# Varying a nanobody against an ACB domain-containing protein

The target is an ACB (acyl-CoA-binding) domain-containing protein, and the sequence used here may be just one domain of it.

Target sequence: MDEKELEIRFQEAVEIASKMSQSELPQDVQLRLYAYYKQATFGTINYNNSADFDLRNAFKTNAWMQISHLSIDEAKELYTEAIHEIANSKK

Starting nanobody (VHH): QLQLVESGGGLVQAGGSMRLSCAASGFTFNDEVGWHRQAPGKQRELVAKIYREDTNYDDSVKGRFTISRDNTKNTVYLQMNSLKVEDTAVYYCAALVSVFSLIDEYWGQGTQVTVSS

Co-folded model of the target and the binder:
Amino acid sequence: MDEKELEIRFQEAVEIASKMSQSELPQDVQLRLYAYYKQATFGTINYNNSADFDLRNAFKTNAWMQISHLSIDEAKELYTEAIHEIANSKK
Amino acid sequence: QLQLVESGGGLVQAGGSMRLSCAASGFTFNDEVGWHRQAPGKQRELVAKIYREDTNYDDSVKGRFTISRDNTKNTVYLQMNSLKVEDTAVYYCAALVSVFSLIDEYWGQGTQVTVSS
Repeated sequence: MDEKELEIRFQEAVEIASKMSQSELPQDVQLRLYAYYKQATFGTINYNNSADFDLRNAFKTNAWMQISHLSIDEAKELYTEAIHEIANSKK
Repeated sequence: QLQLVESGGGLVQAGGSMRLSCAASGFTFNDEVGWHRQAPGKQRELVAKIYREDTNYDDSVKGRFTISRDNTKNTVYLQMNSLKVEDTAVYYCAALVSVFSLIDEYWGQGTQVTVSS
């Protein structure tokens, strides 16, 4: 899959997510999607960038750190797949 | 890579006008976006913010500054009219980004606005 097509699919998934009843999802699902989104958008967390490192909410920071091995493209694909799975399960 | 990039700052004479831009690359604005400023020796203060159609302004800039949003360009603007020397500051764009119930806060690098008498 070329990067242009993947980017289109990722952005479509972000749009789908924005229309969901997000608070109804389990917290661990929300953290996983957050981590994929951050990795897809920012890449691996940068400890030297204070904007990336937020001690005030350790759960979301730790979730992002745990997937630092994923490439940006892998994170986009995983985010997109997860969103479509959730959307399909609500049909 | 995600960034908030401010532009449009510089030197302007009192009574003049200036428009600041804040463009997001790598993500789409989906929550509150605002402008803050920090004058020398002062704490950073909120100037204006926008969320959907709702705007809010600091009393010191009401009637002179207008915040607006162009979703097609993924850009937020601050139109500054009737500028005063007191408006001299570094202006920062800040955005909240919601990812489900989780909220991140992002800041630009800032752009200098200097109002000369």

The site is mostly helical. It offers nonpolar side chains (A17, L25, L31, L33, I83), aromatic rings (Y34, Y37, F42), glutamines (Q22, Q30) and lysines (K38, K60). The binder has three variable loops, CDR1 to CDR3, and its residues are numbered sequentially rather than by an antibody scheme.

All structures and outcomes here are computed predictions, untested by experiment. Each trial makes replacements in the parent, the best design up to that point.

## Trial 1: F27Y and Y106N

The verdict on F27Y with Y106N is a predicted loss. In the parent, Y106 of CDR3 hydrogen-bonds to target K38 and rests against target F42, while F27 of CDR1 only grazes target Y37. Asparagine is shorter than tyrosine and has no ring, so it may lose both contacts. The variant has no reliable pose to confirm this, and the starting design remains the parent.

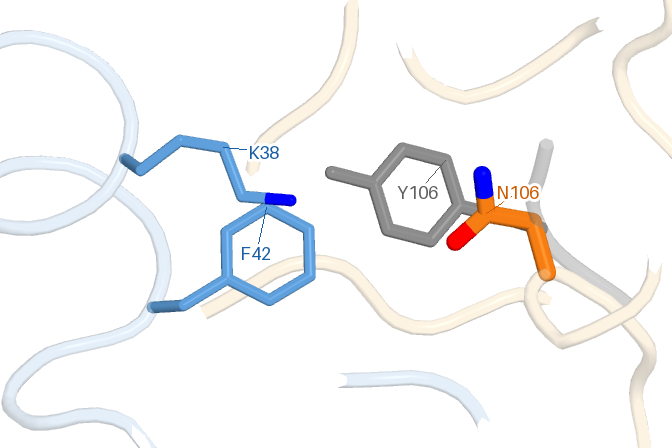
Y106N laid onto the parent's pose near target K38 and F42, with the old side chain gray, the new one orange and target residues blue. Only one of the repeated predictions is pictured each time, with dashes for its possible hydrogen bonds; the text follows the consensus of the predictions, so the two can differ.

## Trial 2: V99N and F100L

With V99N and F100L, the interface is likely worse than the parent's, and neither is kept. In CDR3, V99 lies against target Y34 and Y37, and F100 nestles among target A17, Q22, L25, Q30, L33 and I83. The variant cannot be placed with confidence. Burying a polar amide beside the rings could be costly, as could filling a phenylalanine's space with the smaller leucine.

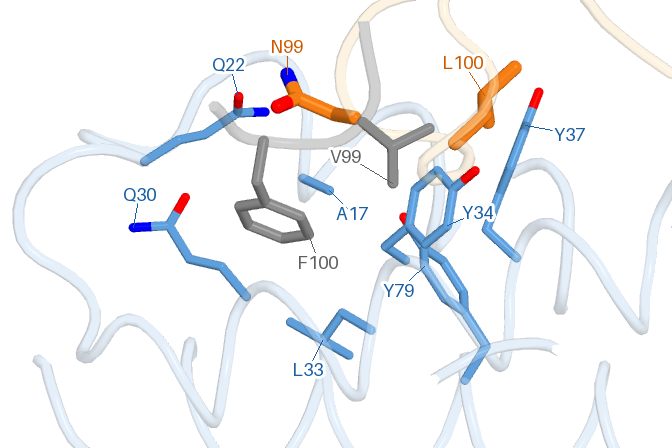
V99N and F100L laid onto the parent's pose, with target A17, Q30, L33, Y34 and Y37.

## Trial 3: F29Y and D31M

The F29Y and D31M variant is predicted to perform far better than the parent, and takes its place. Neither CDR1 position had a steady contact before. Now M31 lies against target F42, and Y29 brushes target E15. Methionine's flexible, nonpolar chain plausibly suits a phenyl ring better than a charged aspartate does.

The pose also shifts: binder N30 meets target V14, binder V97 meets target Y37, and R52 of CDR2 forms a salt bridge with target E15. The benefit may therefore be spread across the interface, and neither replacement can take sole credit.

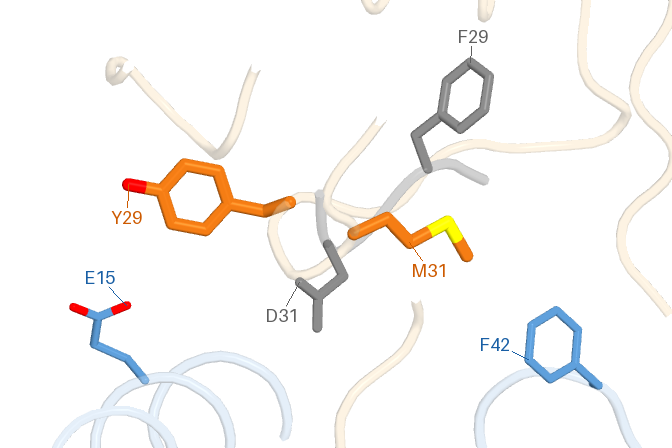
F29Y and D31M near target E15 and F42, with the earlier binder laid onto the variant's pose.

## Trial 4: N56Y and I103V

The N56Y and I103V variant ties with the parent on predicted affinity and is set aside. Position 56 in CDR2 makes no lasting contact with either side chain. Position 103 in CDR3 hydrogen-bonds to target K60 through its backbone, which valine supplies just as isoleucine does.

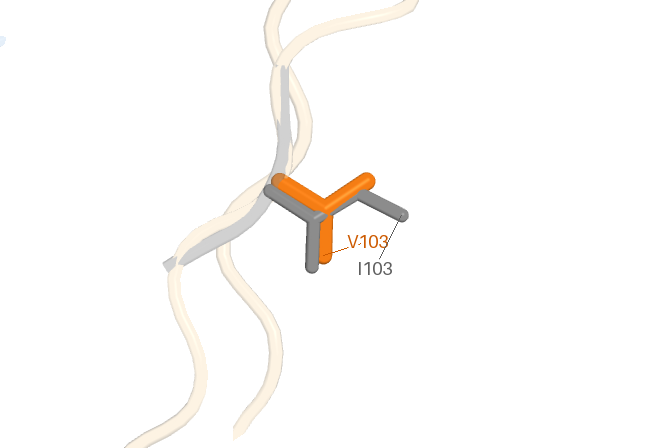
I103V, with no target residue near enough to be drawn.

## Trial 5: S98R and L102F

For S98R with L102F, both in CDR3, the predicted verdict is neutral, so the parent stays. F102 touches the same target residues as leucine did: Q30, L31, Y34 and K60. R98 only skims target Q22. Elsewhere, binder Q1 reaches target W64 and binder S101 hydrogen-bonds to target Q27, a reminder that extra contacts need not improve a design.

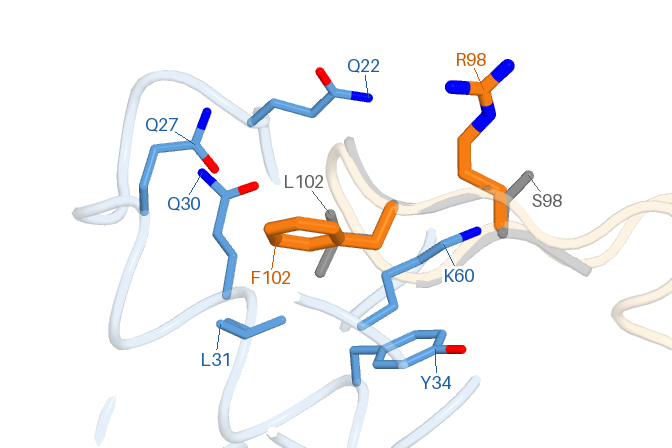
S98R and L102F with target Q22, Q27, Q30, L31, Y34 and K60.

## Trial 6: N30R, V97A and S101G

The interface with N30R, V97A and S101G is likely far worse than the parent's, and all are dropped. R30 gives up the packing on target V14, A97 no longer reaches target Y37, and G101 loses serine's hydrogen bonds to target Q30. Other contacts go too, including binder M31 with target F42 and binder R52 with target E15, although binder F100 picks up target Y79. Smaller side chains and a flexible glycine may loosen CDR3, but the three effects cannot be separated.

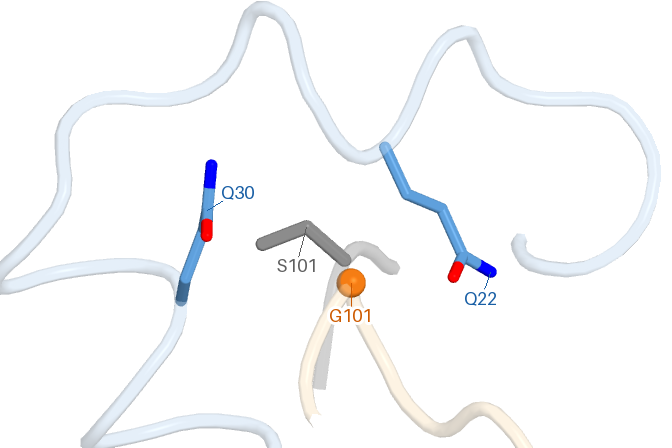
S101G with target Q22 and Q30.

## Trial 7: V97Q and I103A

The V97Q and I103A variant is expected to perform far worse than the parent, which stands. The contacts do not explain this: Q97 still lies against target Y37 and adds hydrogen bonds to it and to target K38, while A103 keeps the backbone bond to target K60. A new hydrogen bond must repay the cost of stripping water from its partners, so it is not automatically a gain.

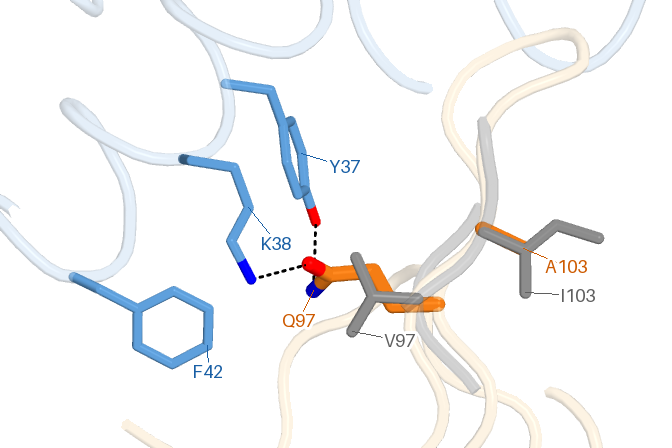
V97Q and I103A with target Y37, K38 and F42.

## Trial 8: N30H and D54E

On computed affinity, the N30H and D54E variant draws level with the parent and is not carried forward. Histidine preserves asparagine's packing against target V14, and position 54 in CDR2 has no steady contact with either acid. Binder Q1 again meets target W64 without evident benefit.

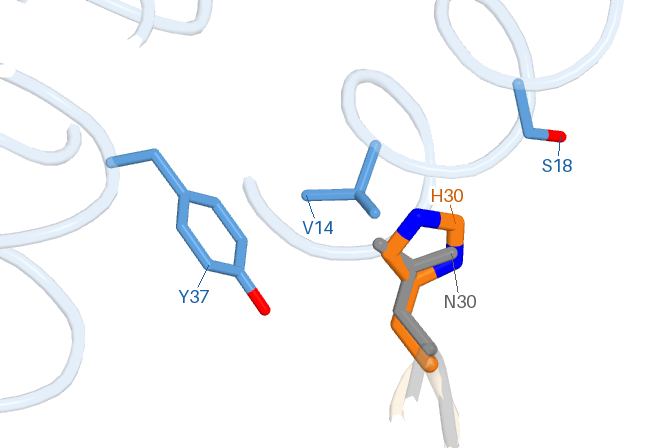
N30H with target V14, S18 and Y37.

## Trial 9: V97D and S98R

The verdict on V97D with S98R is a predicted gain, making this the parent. D97 keeps valine's packing against target Y37 and adds a hydrogen bond to it. Its negative charge may also suit nearby target K38. R98 barely reaches target Q22, and binder Q1 meets target W64, while binder M31 and V99 lose touch with target F42 and L33, respectively. Since S98R was part of a tie in trial 5, aspartate is the likelier contributor, though it is not tested alone.

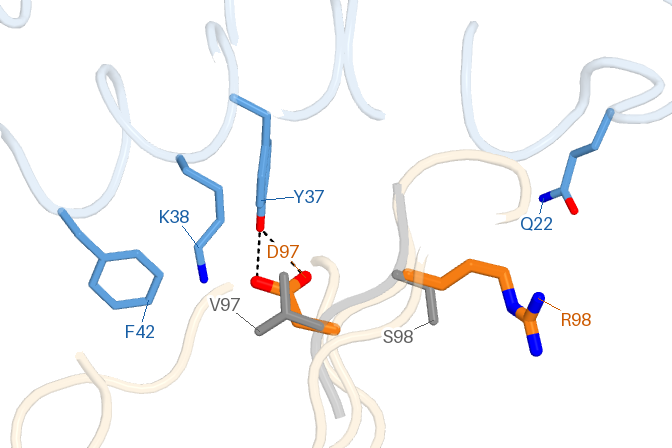
V97D and S98R with target Q22, Y37, K38 and F42.

## Trial 10: D97L and V99T

With D97L and V99T, the interface is likely far worse than the parent's, and both are discarded. Leucine still touches target Y37 but has neither aspartate's hydrogen bond nor its charge. Threonine swaps one of valine's methyl groups for a hydroxyl, and it keeps target Y34 while losing Y37. Binder F100 also loses its packing with target Q22. Both replacements thus appear to weaken the modelled hold on target Y37.

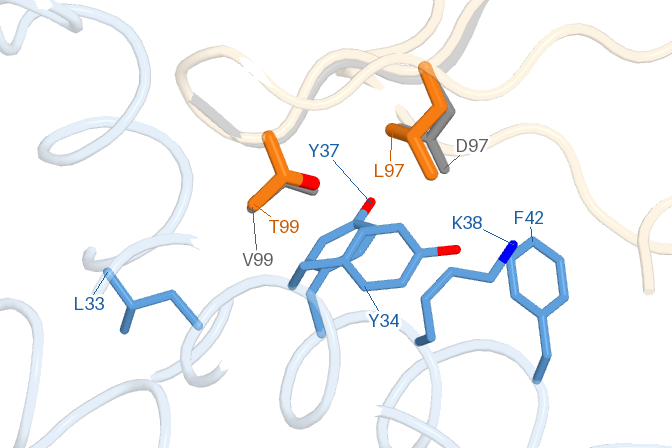
D97L and V99T with target L33, Y34, Y37, K38 and F42.

## Trial 11: T28F, S101Y and D104V

The T28F, S101Y and D104V variant is predicted to fare far worse than the parent, which is retained. In the parent, D104 of CDR3 forms salt bridges with target K38 and K60 and hydrogen-bonds to target Y34. T28 of CDR1 bonds to target Y37, and binder S101 to target Q30. No dependable pose emerges for the variant. Valine cannot replace the charge pairing, though the two new rings might also crowd the site.

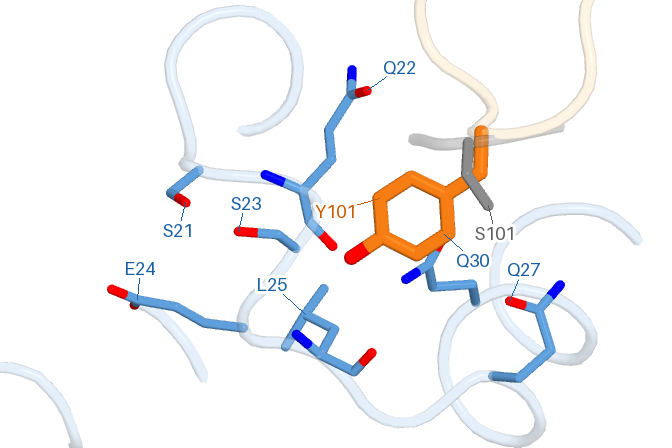
S101Y laid onto the parent's pose, with target S21 through L25, Q27 and Q30.

## Trial 12: I103Y and D104M

Against the parent, the I103Y and D104M variant loses heavily on predicted affinity and is dropped. Its pose is uncertain, so the reasoning rests on the parent, where position 103 binds through its backbone and D104 through its carboxylate. Leaving target K38 and K60 without that negative partner is the more plausible cause.

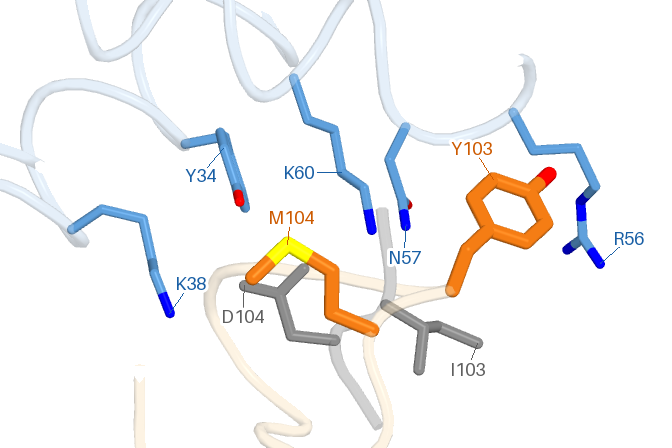
I103Y and D104M laid onto the parent's pose, with target Y34, K38, R56, N57 and K60.

## Trial 13: D54E and D97Q

For D54E with D97Q, the verdict is a predicted loss, and the parent stays. E54 still makes no steady contact. Q97 hydrogen-bonds to target Y37 and K38, and binder T28 and M31 gain packing with target T41 and F42, while binder R52 loses a bond to target S18. Because D54E was tolerated in trial 8, suspicion falls on glutamine, which is longer than aspartate and uncharged.

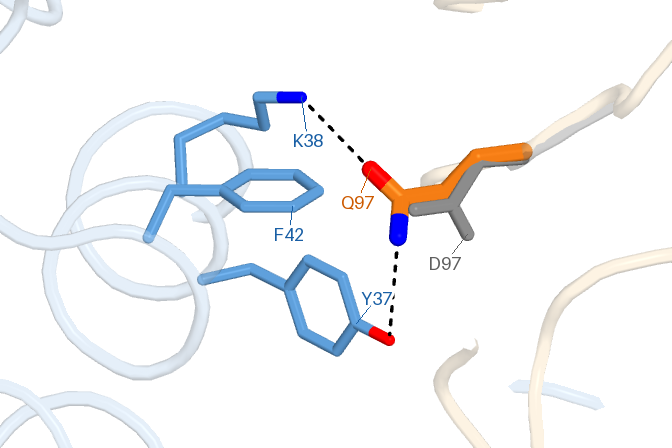
D97Q with target Y37, K38 and F42.

## Trial 14: F100L and D104L

The interface with F100L and D104L is likely far worse than the parent's, so neither is kept. The pair removes both the ring seated among target A17, M20, L25, L33 and I83 and the charge between target K38 and K60. The variant has no trustworthy pose, and either change could be responsible.

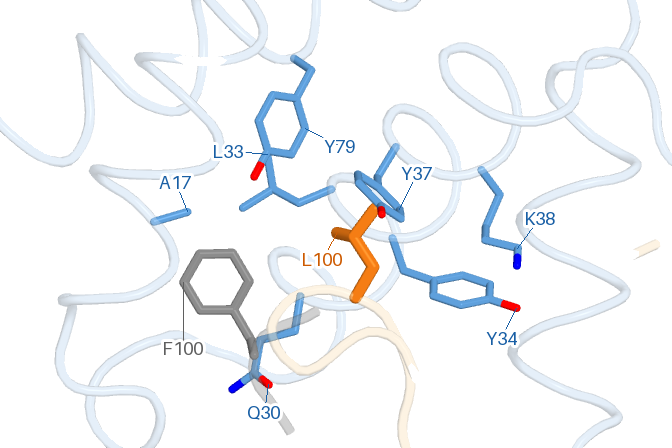
F100L laid onto the parent's pose, with target A17, Q30, L33, Y34, Y37, K38 and Y79.

## Trial 15: N30Y and R52K

The N30Y and R52K variant is expected to perform worse than the parent and is set aside. Y30 keeps target V14, adds packing with target E15 and bonds to the backbone of target Q11. Binder D97 also gains a salt bridge to target K38. K52 retains the bridge to target E15 but loses the bond to target S18. Arginine's broader hydrogen-bonding head may matter, but the contacts leave the cause unclear.

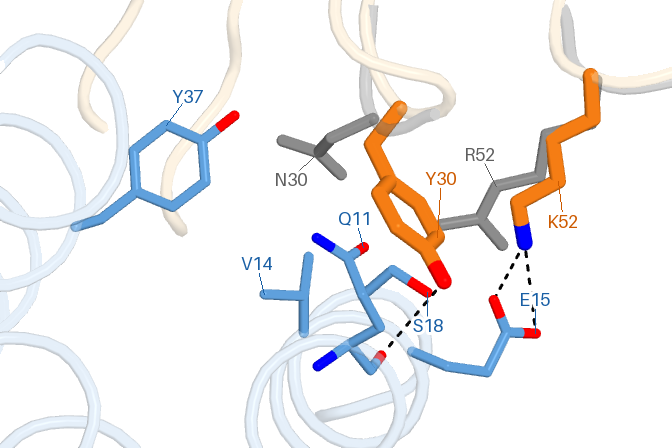
N30Y and R52K with target Q11, V14, E15, S18 and Y37.

## Trial 16: T28I, S101Q and I103Y

The T28I, S101Q and I103Y variant beats the parent on predicted affinity, and all three are kept. I28 gives up the hydrogen bond to target Y37. Q101 holds the backbone bond to target Q30 and trades serine's side-chain bond for packing, while Y103 preserves the backbone bond to target K60.

Nearby, binder N30 gains contacts with target Q11 and Y37, and binder M31 returns to target F42. Binder R52 loses its bond to target S18, and binder F100 its packing with target Q22. A resettled CDR1 may explain the gain, though no replacement is isolated. The tolerance of Y103 here further implicates D104M in trial 12.

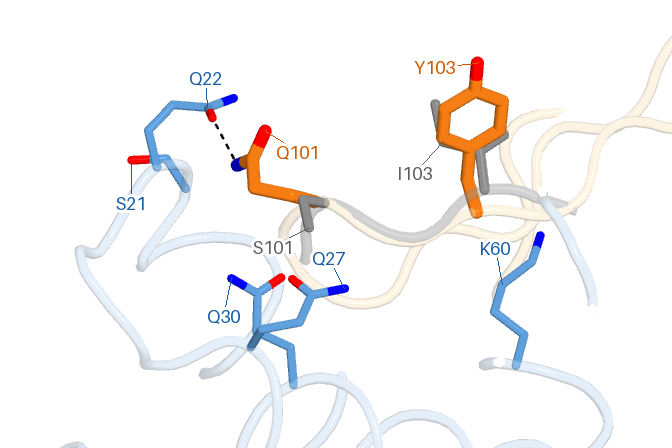
S101Q and I103Y with target S21, Q22, Q27, Q30 and K60.

## What this target wants from a binder

The best design carries T28I, F29Y, D31M, V97D, S98R, S101Q and I103Y, and is predicted to be far better than the start, with a confidently modelled interface.

Final sequence: QLQLVESGGGLVQAGGSMRLSCAASGFIYNMEVGWHRQAPGKQRELVAKIYREDTNYDDSVKGRFTISRDNTKNTVYLQMNSLKVEDTAVYYCAALDRVFQLYDEYWGQGTQVTVSS

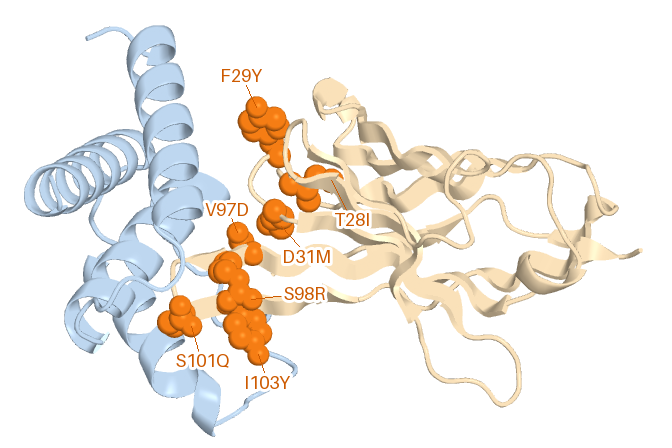
The final complex, with the target pale blue, the binder pale orange and side chains that differ from the start as orange spheres.

The predictions favor a CDR3 that combines nonpolar packing with well-placed acids. Binder F100 sits in the pocket around target L25, L33 and I83, and binder V99 lies against target Y34 and Y37. Aspartate at 104 pairs with target K38 and K60, while aspartate at 97 engages target Y37 and K38. Around this core, the favored design sets methionine at 31 against target F42, asparagine at 30 against target V14, arginine at 52 beside target E15, and tyrosine at 106 beside target K38.

There is latitude at binder position 102 for leucine or phenylalanine, at 101 for serine or glutamine, and at 103 for isoleucine, valine or tyrosine. Although every replacement was tested in combination, the predictions argue against uncharged residues at 104, polar ones at 99, leucine at 100, and trading the aspartate at 97 for glutamine or leucine.